# Side-chain replacements in a minibinder against a Rieske protein

The target was the Rieske (2Fe-2S) protein from a Bdellovibrionales bacterium.

Target sequence: MPNFVKVAELDELNENAGLMVELEGEQVAIFLVDGKPLAVQDKCPHRGAPLSEGQRTGTVVRCPWHAAKFDLVTGKVLNPPARRDLHCYKAETRADGVYLSLERDATSNESSS

Starting binder sequence: MKVLKLKITDMRKEREKDEEGRDEVVLVISSEYIDENGEERKGGEISFVFRVEDDKYIYDPEFKYTAEDREIVKFILENYGEEIYKFLNQ

All structures and binding outcomes described here were computed rather than measured.

## The target segment from N79 to R84

In comparison to the starting design, which served as the first template, the binder carrying D69E showed a large loss of predicted affinity. In the binder's first helix, D69 had formed a salt bridge with target K69 and a hydrogen bond to target N79. The variant could not be placed reliably on the target. Since glutamate keeps the charge but adds a methylene group, the exact reach of the carboxylate probably mattered.

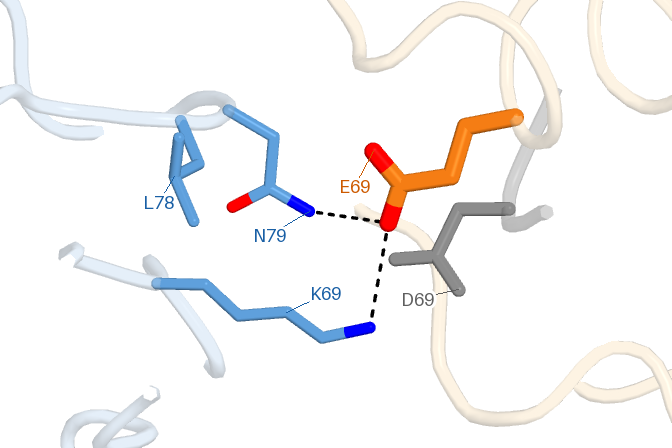
D69E near target K69, L78 and N79, with the old side chain in gray, the new one in orange and target residues in blue. The close-ups each come from a single predicted structure, whose polar contacts are dashed; the text counts only contacts that most of the models share.

In the E19Q variant, the modelled interaction with the target was weakened. Binder E19, in a loop, had made a salt bridge with target R84, whereas glutamine hydrogen-bonded to the backbone of target P45. The neutral contact apparently did not make up for the lost charge pair.

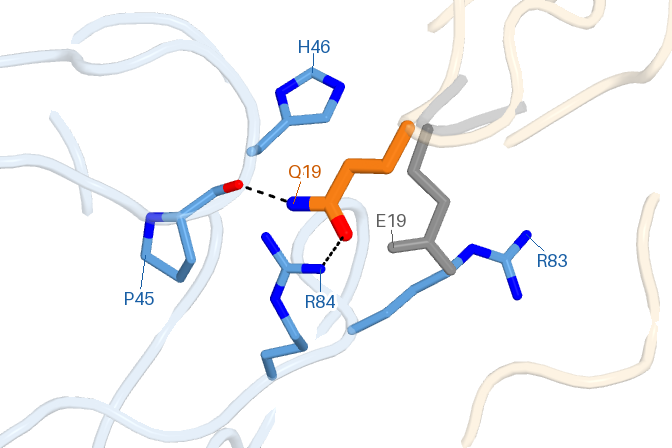
E19Q beside target P45, H46, R83 and R84.

The predicted outcome for V49L was a loss of binding. V49, on the binder's fourth strand, had packed against target P81, but leucine only grazed target P80 and R83. Binder F63 also lost its contact with P81, and binder T66 and D69 lost their hydrogen bonds to target N79. The longer side chain seems to have disturbed the fit of the surrounding patch.

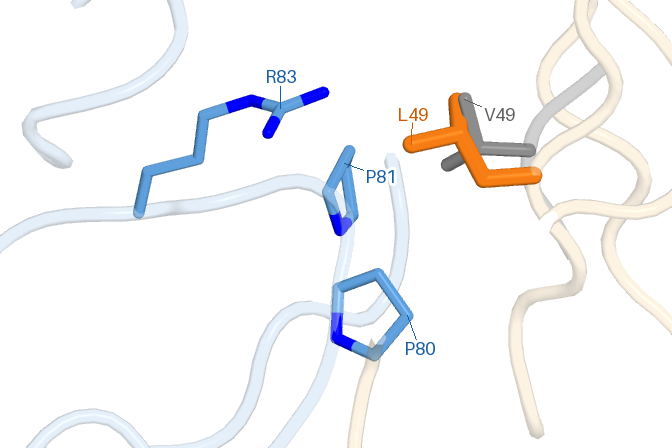
V49L with target P80, P81 and R83.

Relative to the template, the binder carrying F63I showed a large drop in computed affinity. From a binder loop, F63 had lain against target P80, P81 and R83, and with isoleucine no dependable bound arrangement emerged. Aromatic rings stack well on prolines and arginines, and a smaller, branched side chain probably could not cover the same surface.

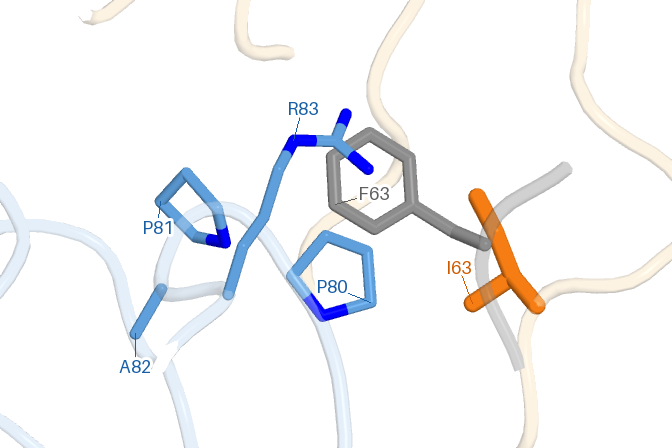
F63I alongside target P80, P81, A82 and R83.

## Around target H66 and N79

In the S47Y variant, the predicted interaction was greatly weakened. S47, on the binder's fourth strand, had sat in light contact with target H66, A67, P80 and P81. The variant's position on the target was uncertain, but a tyrosine ring was probably too bulky for the space between these two target loops.

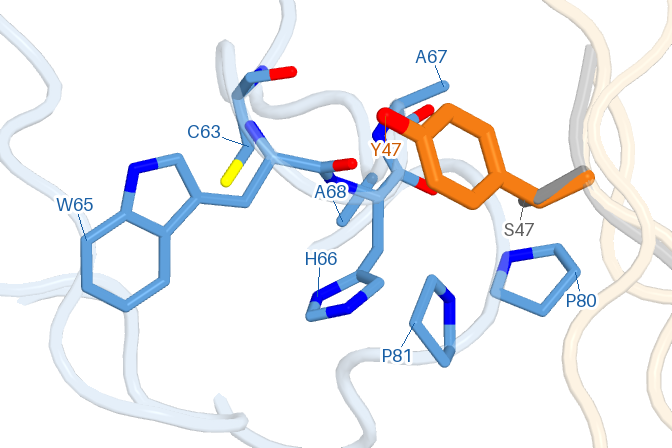
S47Y laid onto the earlier design's pose, among target residues including H66, A67, P80 and P81.

The computed result for E14R was a large loss of binding. E14, on the binder's first strand, had both hydrogen-bonded to and packed against target H66. The arginine variant gave no trustworthy complex. A carboxylate can accept a hydrogen bond from a histidine ring, and a long, positively charged side chain cannot, which may explain the loss.

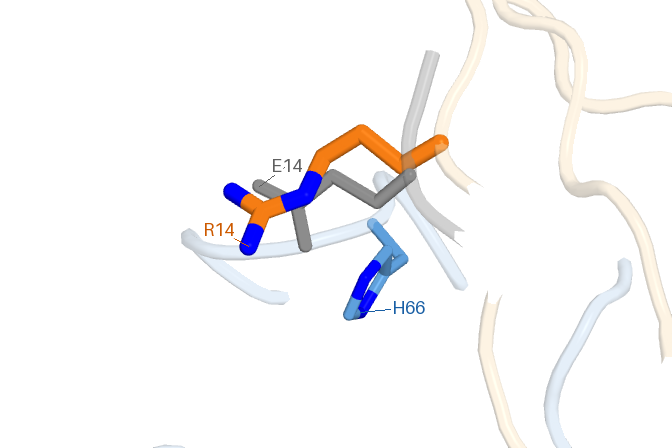
E14R next to target H66.

Compared with the template, the binder carrying Y65F showed a large loss of predicted affinity. The binder loop residue Y65 had packed against target N79 and P80, and the variant had no well-defined binding mode. Only the hydroxyl group had been removed, suggesting that it mattered, although it had no evident hydrogen bond to the target and the contacts did not explain so large an effect.

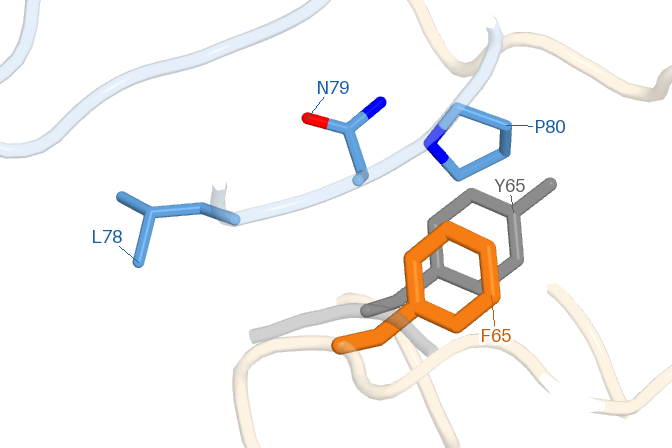
Y65F near target L78, N79 and P80.

In the S47N variant, the modelled interaction was much weaker. The binder's serine had only brushed target H66, A67, P80 and P81, and with asparagine the complex could not be modelled with confidence. Asparagine is polar like serine and much smaller than tyrosine, so even a modest increase in size appeared to be too much here.

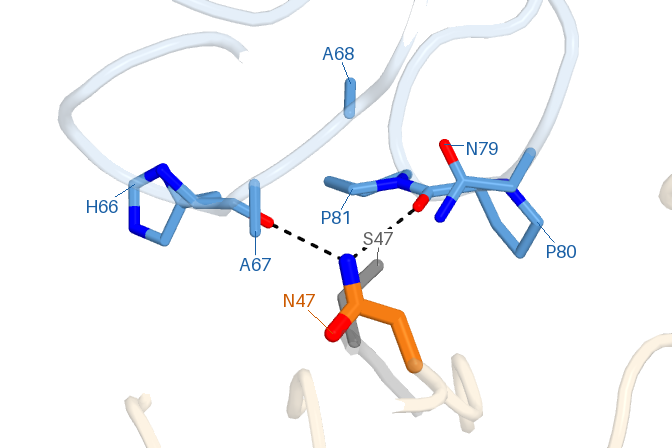
S47N amid target H66, A67, A68, N79, P80 and P81.

The prediction for D69G was a large loss of binding. Glycine removed the binder side chain that had paired with target K69 and N79, and no reliable placement was found. Glycine can also destabilize a helix. Together with D69E, this pointed to a need for aspartate's combination of charge and length.

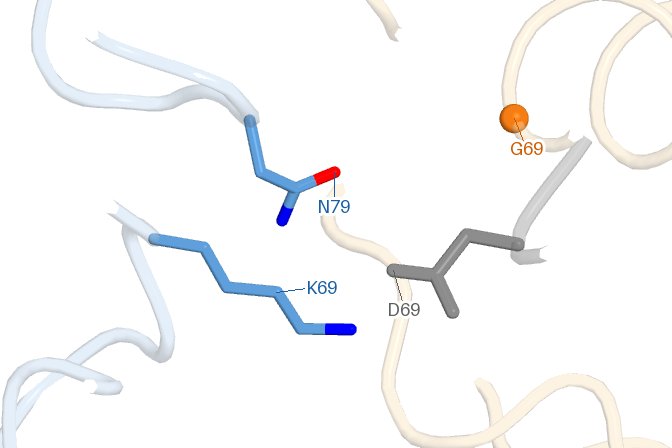
D69G opposite target K69 and N79.

## The binder's first two strands and the Y65 loop

In comparison to the template, the binder carrying K17I showed a gain in predicted affinity. Lysine and isoleucine at this position on the binder's first strand both made only marginal contact with target R47. Nearby, binder E16 moved its hydrogen bond from target H66 to H46, while binder E24 exchanged a hydrogen bond to H46 for a salt bridge with target R83. Removing a positive charge near an arginine may have helped, as may isoleucine's preference for strands. K17I was carried forward into the template.

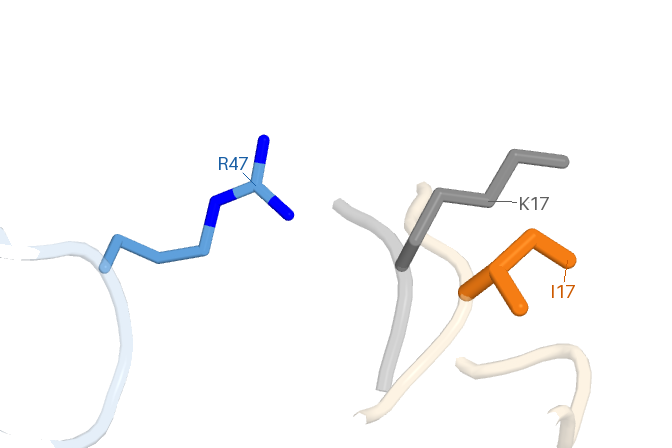
K17I beside target R47.

In the E24L variant, the computed interaction was essentially preserved. E24, on the binder's second strand, had formed the salt bridge with target R83, while leucine made no persistent contact with the target. That charge pair therefore seemed to bring little net benefit. The template kept E24.

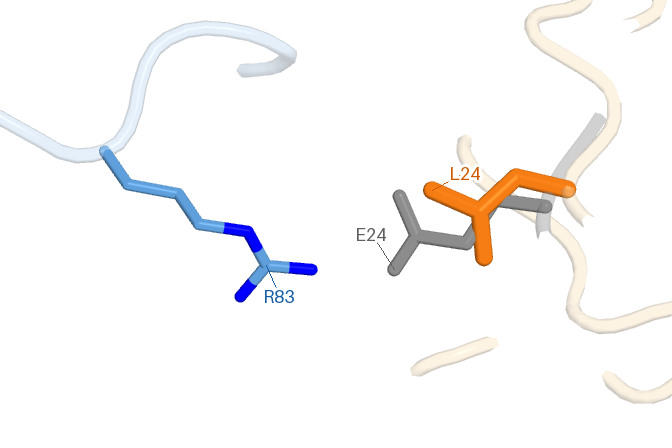
E24L near target R83.

The modelled outcome for Y65M was a large loss of binding. Methionine still packed against target P80 but lacked the tyrosine's contact with target N79. Binder E16 and E24 also returned to their earlier hydrogen bonds with target H66 and H46, respectively, giving up their contacts gained with K17I. A flexible hydrophobic chain appeared to be a poor substitute for the hydroxyl-bearing ring.

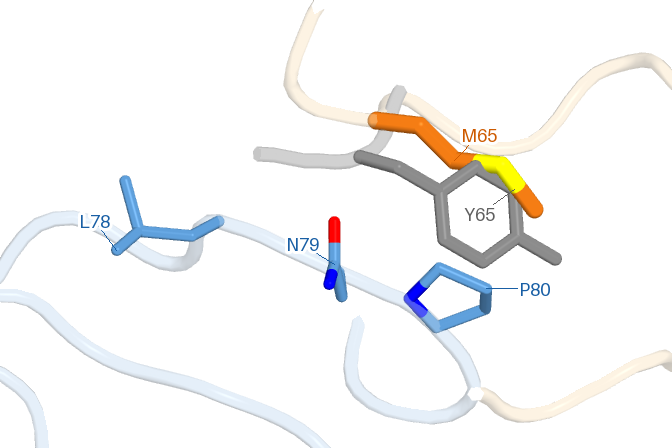
Y65M with target L78, N79 and P80.

Against the template, the binder carrying E14K showed a large loss of predicted affinity. Lysine lay against target H66 without the hydrogen bond that glutamate had made, and binder E16 and E24 again reverted to their earlier partners. Both basic replacements at position 14 had now fared badly, consistent with a need for an acceptor toward H66. A positive charge may also have been unwelcome on this arginine-rich face of the target.

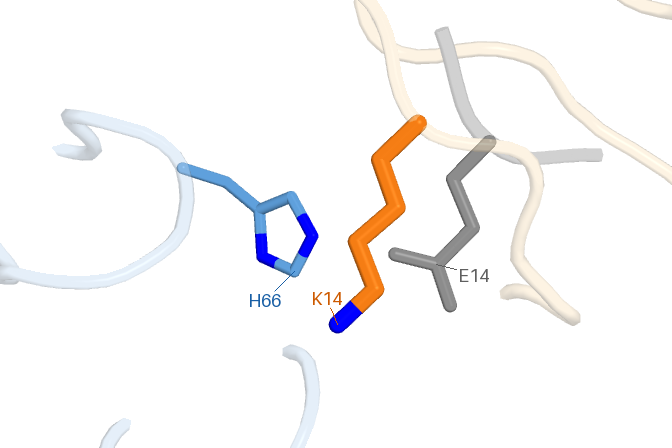
E14K against target H66.

In the E24Q variant, the predicted interaction was strengthened. The binder's glutamine gave up the salt bridge with target R83 and barely reached that residue, so direct contacts did not explain the gain. Since leucine had been neither better nor worse than glutamate, losing the charge was probably not enough by itself, and an uncharged but polar side chain may have suited the site best. E24Q joined K17I in the template.

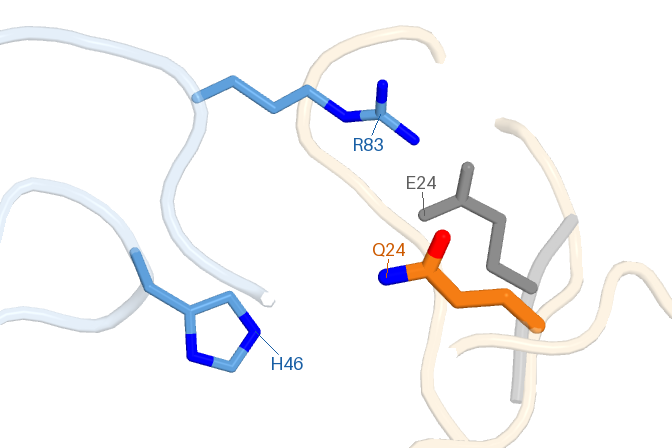
E24Q near target H46 and R83.

## The target's histidine and proline loops

The computed result for Y65T was a loss of binding. Where the binder's tyrosine had packed against target N79 and P80, threonine only skimmed target L78 and N79. Binder S47 moved its hydrogen bond from the backbone of target H66 to that of P80, and binder V49 gained contact with P80, while binder F63 came away from target P81 and R83. A hydroxyl on a short side chain apparently could not hold this patch as tyrosine had.

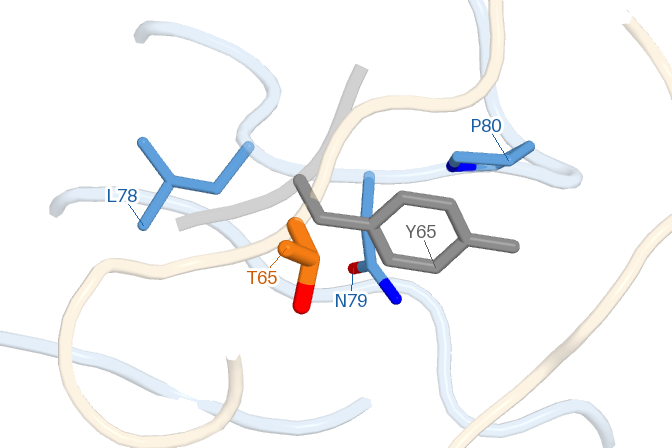
Y65T beside target L78, N79 and P80.

In comparison to the template, the binder carrying E16Q showed a loss of predicted affinity. E16, on the binder's first strand, had hydrogen-bonded to and packed against target H46. Glutamine kept the hydrogen bond but packed against target R47 instead. The negative charge probably mattered next to R47, with which E16 had formed a salt bridge in the starting design.

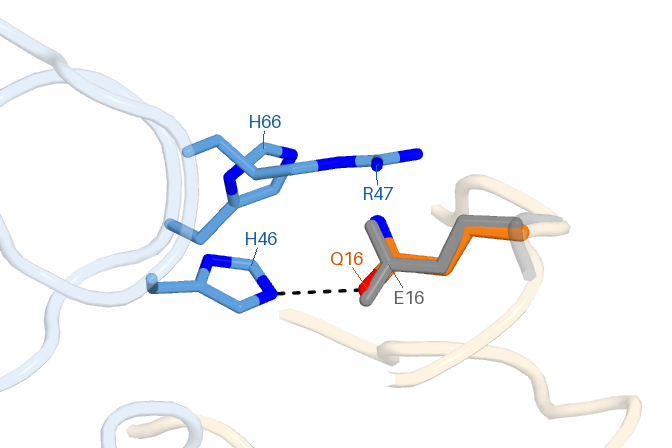
E16Q among target H46, R47 and H66.

In the S47A variant, the modelled interaction was strengthened. In this template, binder S47 had hydrogen-bonded to the backbone of target H66, whereas alanine made only light contact with target H66, A67, P80 and P81. The gain came despite the loss of that bond and a closer approach of binder R51 to the like-charged target R83. Alongside the tyrosine and asparagine results, it suggested a tight space best served by a very small side chain, with no hydroxyl to strip of water. S47A was added to the template.

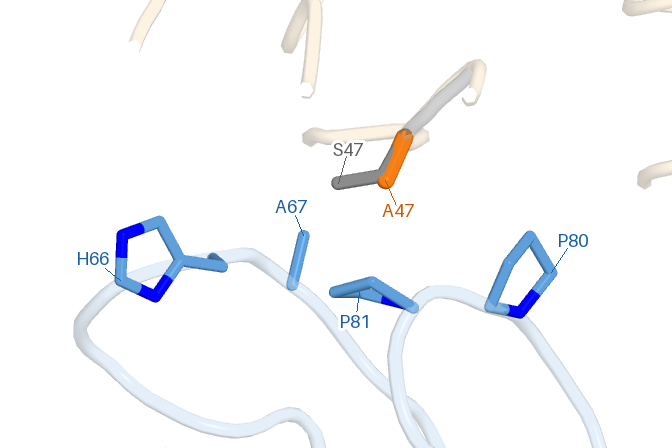
S47A between target H66, A67, P80 and P81.

The prediction for E19I was a loss of binding. Isoleucine packed against target R84 in place of the glutamate's salt bridge. Along the binder's first strand, E14 lost its packing against target H66, E16 its packing against target R47, and I17 its backbone hydrogen bond to R47. With both a polar and a hydrophobic neutral replacement faring worse, the charge pair with R84 seemed to help anchor this edge of the binder.

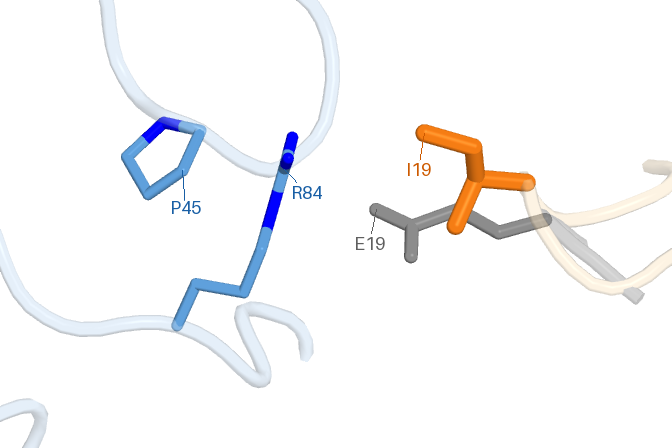
E19I near target P45 and R84.

Compared with the template, which now included A47, the binder carrying Y65T showed a large loss of predicted affinity. The tyrosine's packing against target N79 and P80 gave way to a glancing contact with target L78. Binder A47 and V49 gained packing against target A67 and P80, respectively, but binder T66 and D69 both lost their hydrogen bonds to N79. Y65 thus appeared to support its neighbours' hold on N79, and the template was left unchanged.

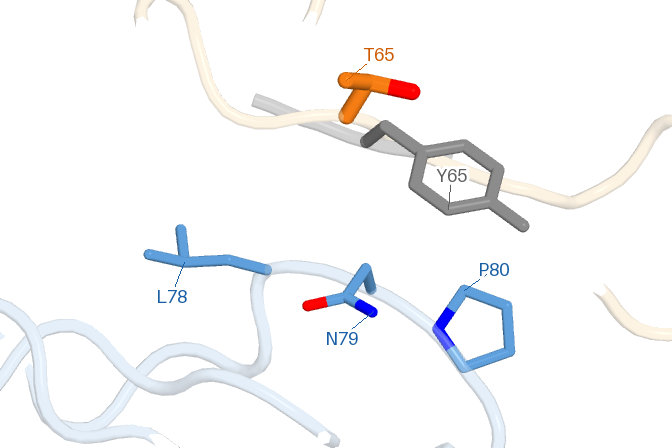
Y65T in the A47 template, with target L78, N79 and P80.

## The final design

The best design overall combined K17I, E24Q and S47A. It was predicted to bind far better than the starting design, and its interface was modelled with confidence.

Final binder sequence: MKVLKLKITDMRKEREIDEEGRDQVVLVISSEYIDENGEERKGGEIAFVFRVEDDKYIYDPEFKYTAEDREIVKFILENYGEEIYKFLNQ

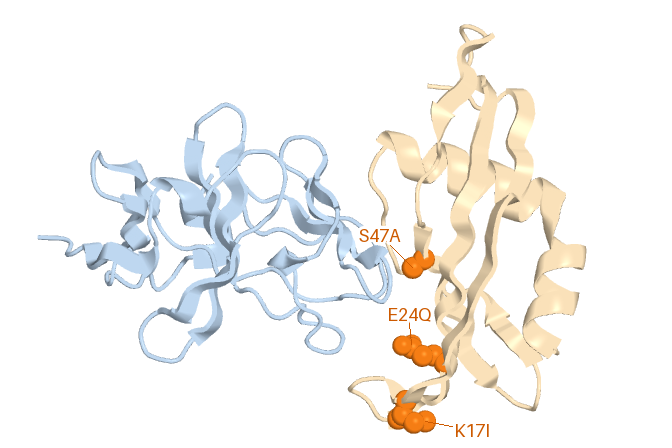
The whole final complex, with the target in pale blue, the binder in pale orange and the side chains that differ from the start as orange spheres.

## What the target wants from a binder

The predictions favored close packing over target N79, P80 and P81, supplied by the binder's phenylalanine at 63, tyrosine at 65 and valine at 49. At 65, neither the ring alone, a flexible chain nor a short hydroxyl-bearing residue substituted for tyrosine. Binder position 47, between these prolines and target H66, needed to be very small, with alanine preferred to serine.

Around this centre, the predictions favored well-placed acidic groups on the binder: D69 for target K69 and N79, E14 for target H66, E16 for target H46 and R47, and E19 for target R84. Not every salt bridge was useful, since neutral glutamine was preferred at binder position 24, and isoleucine was preferred to lysine at 17.

Other binder contacts in the final model went untested. R12 bonded to the backbone of target W65, V26 and V28 packed against target H66, and E45 lay against target R62. T66 engaged target L78 and N79, and D60 and E62 paired with target R83.

The changes to avoid in the binder, according to the predictions, were added bulk at 47 or 49, loss of the aromatic residues at 63 and 65, a positive charge at 14, neutral residues at 16 or 19, and lengthening or removal of the aspartate side chain at 69.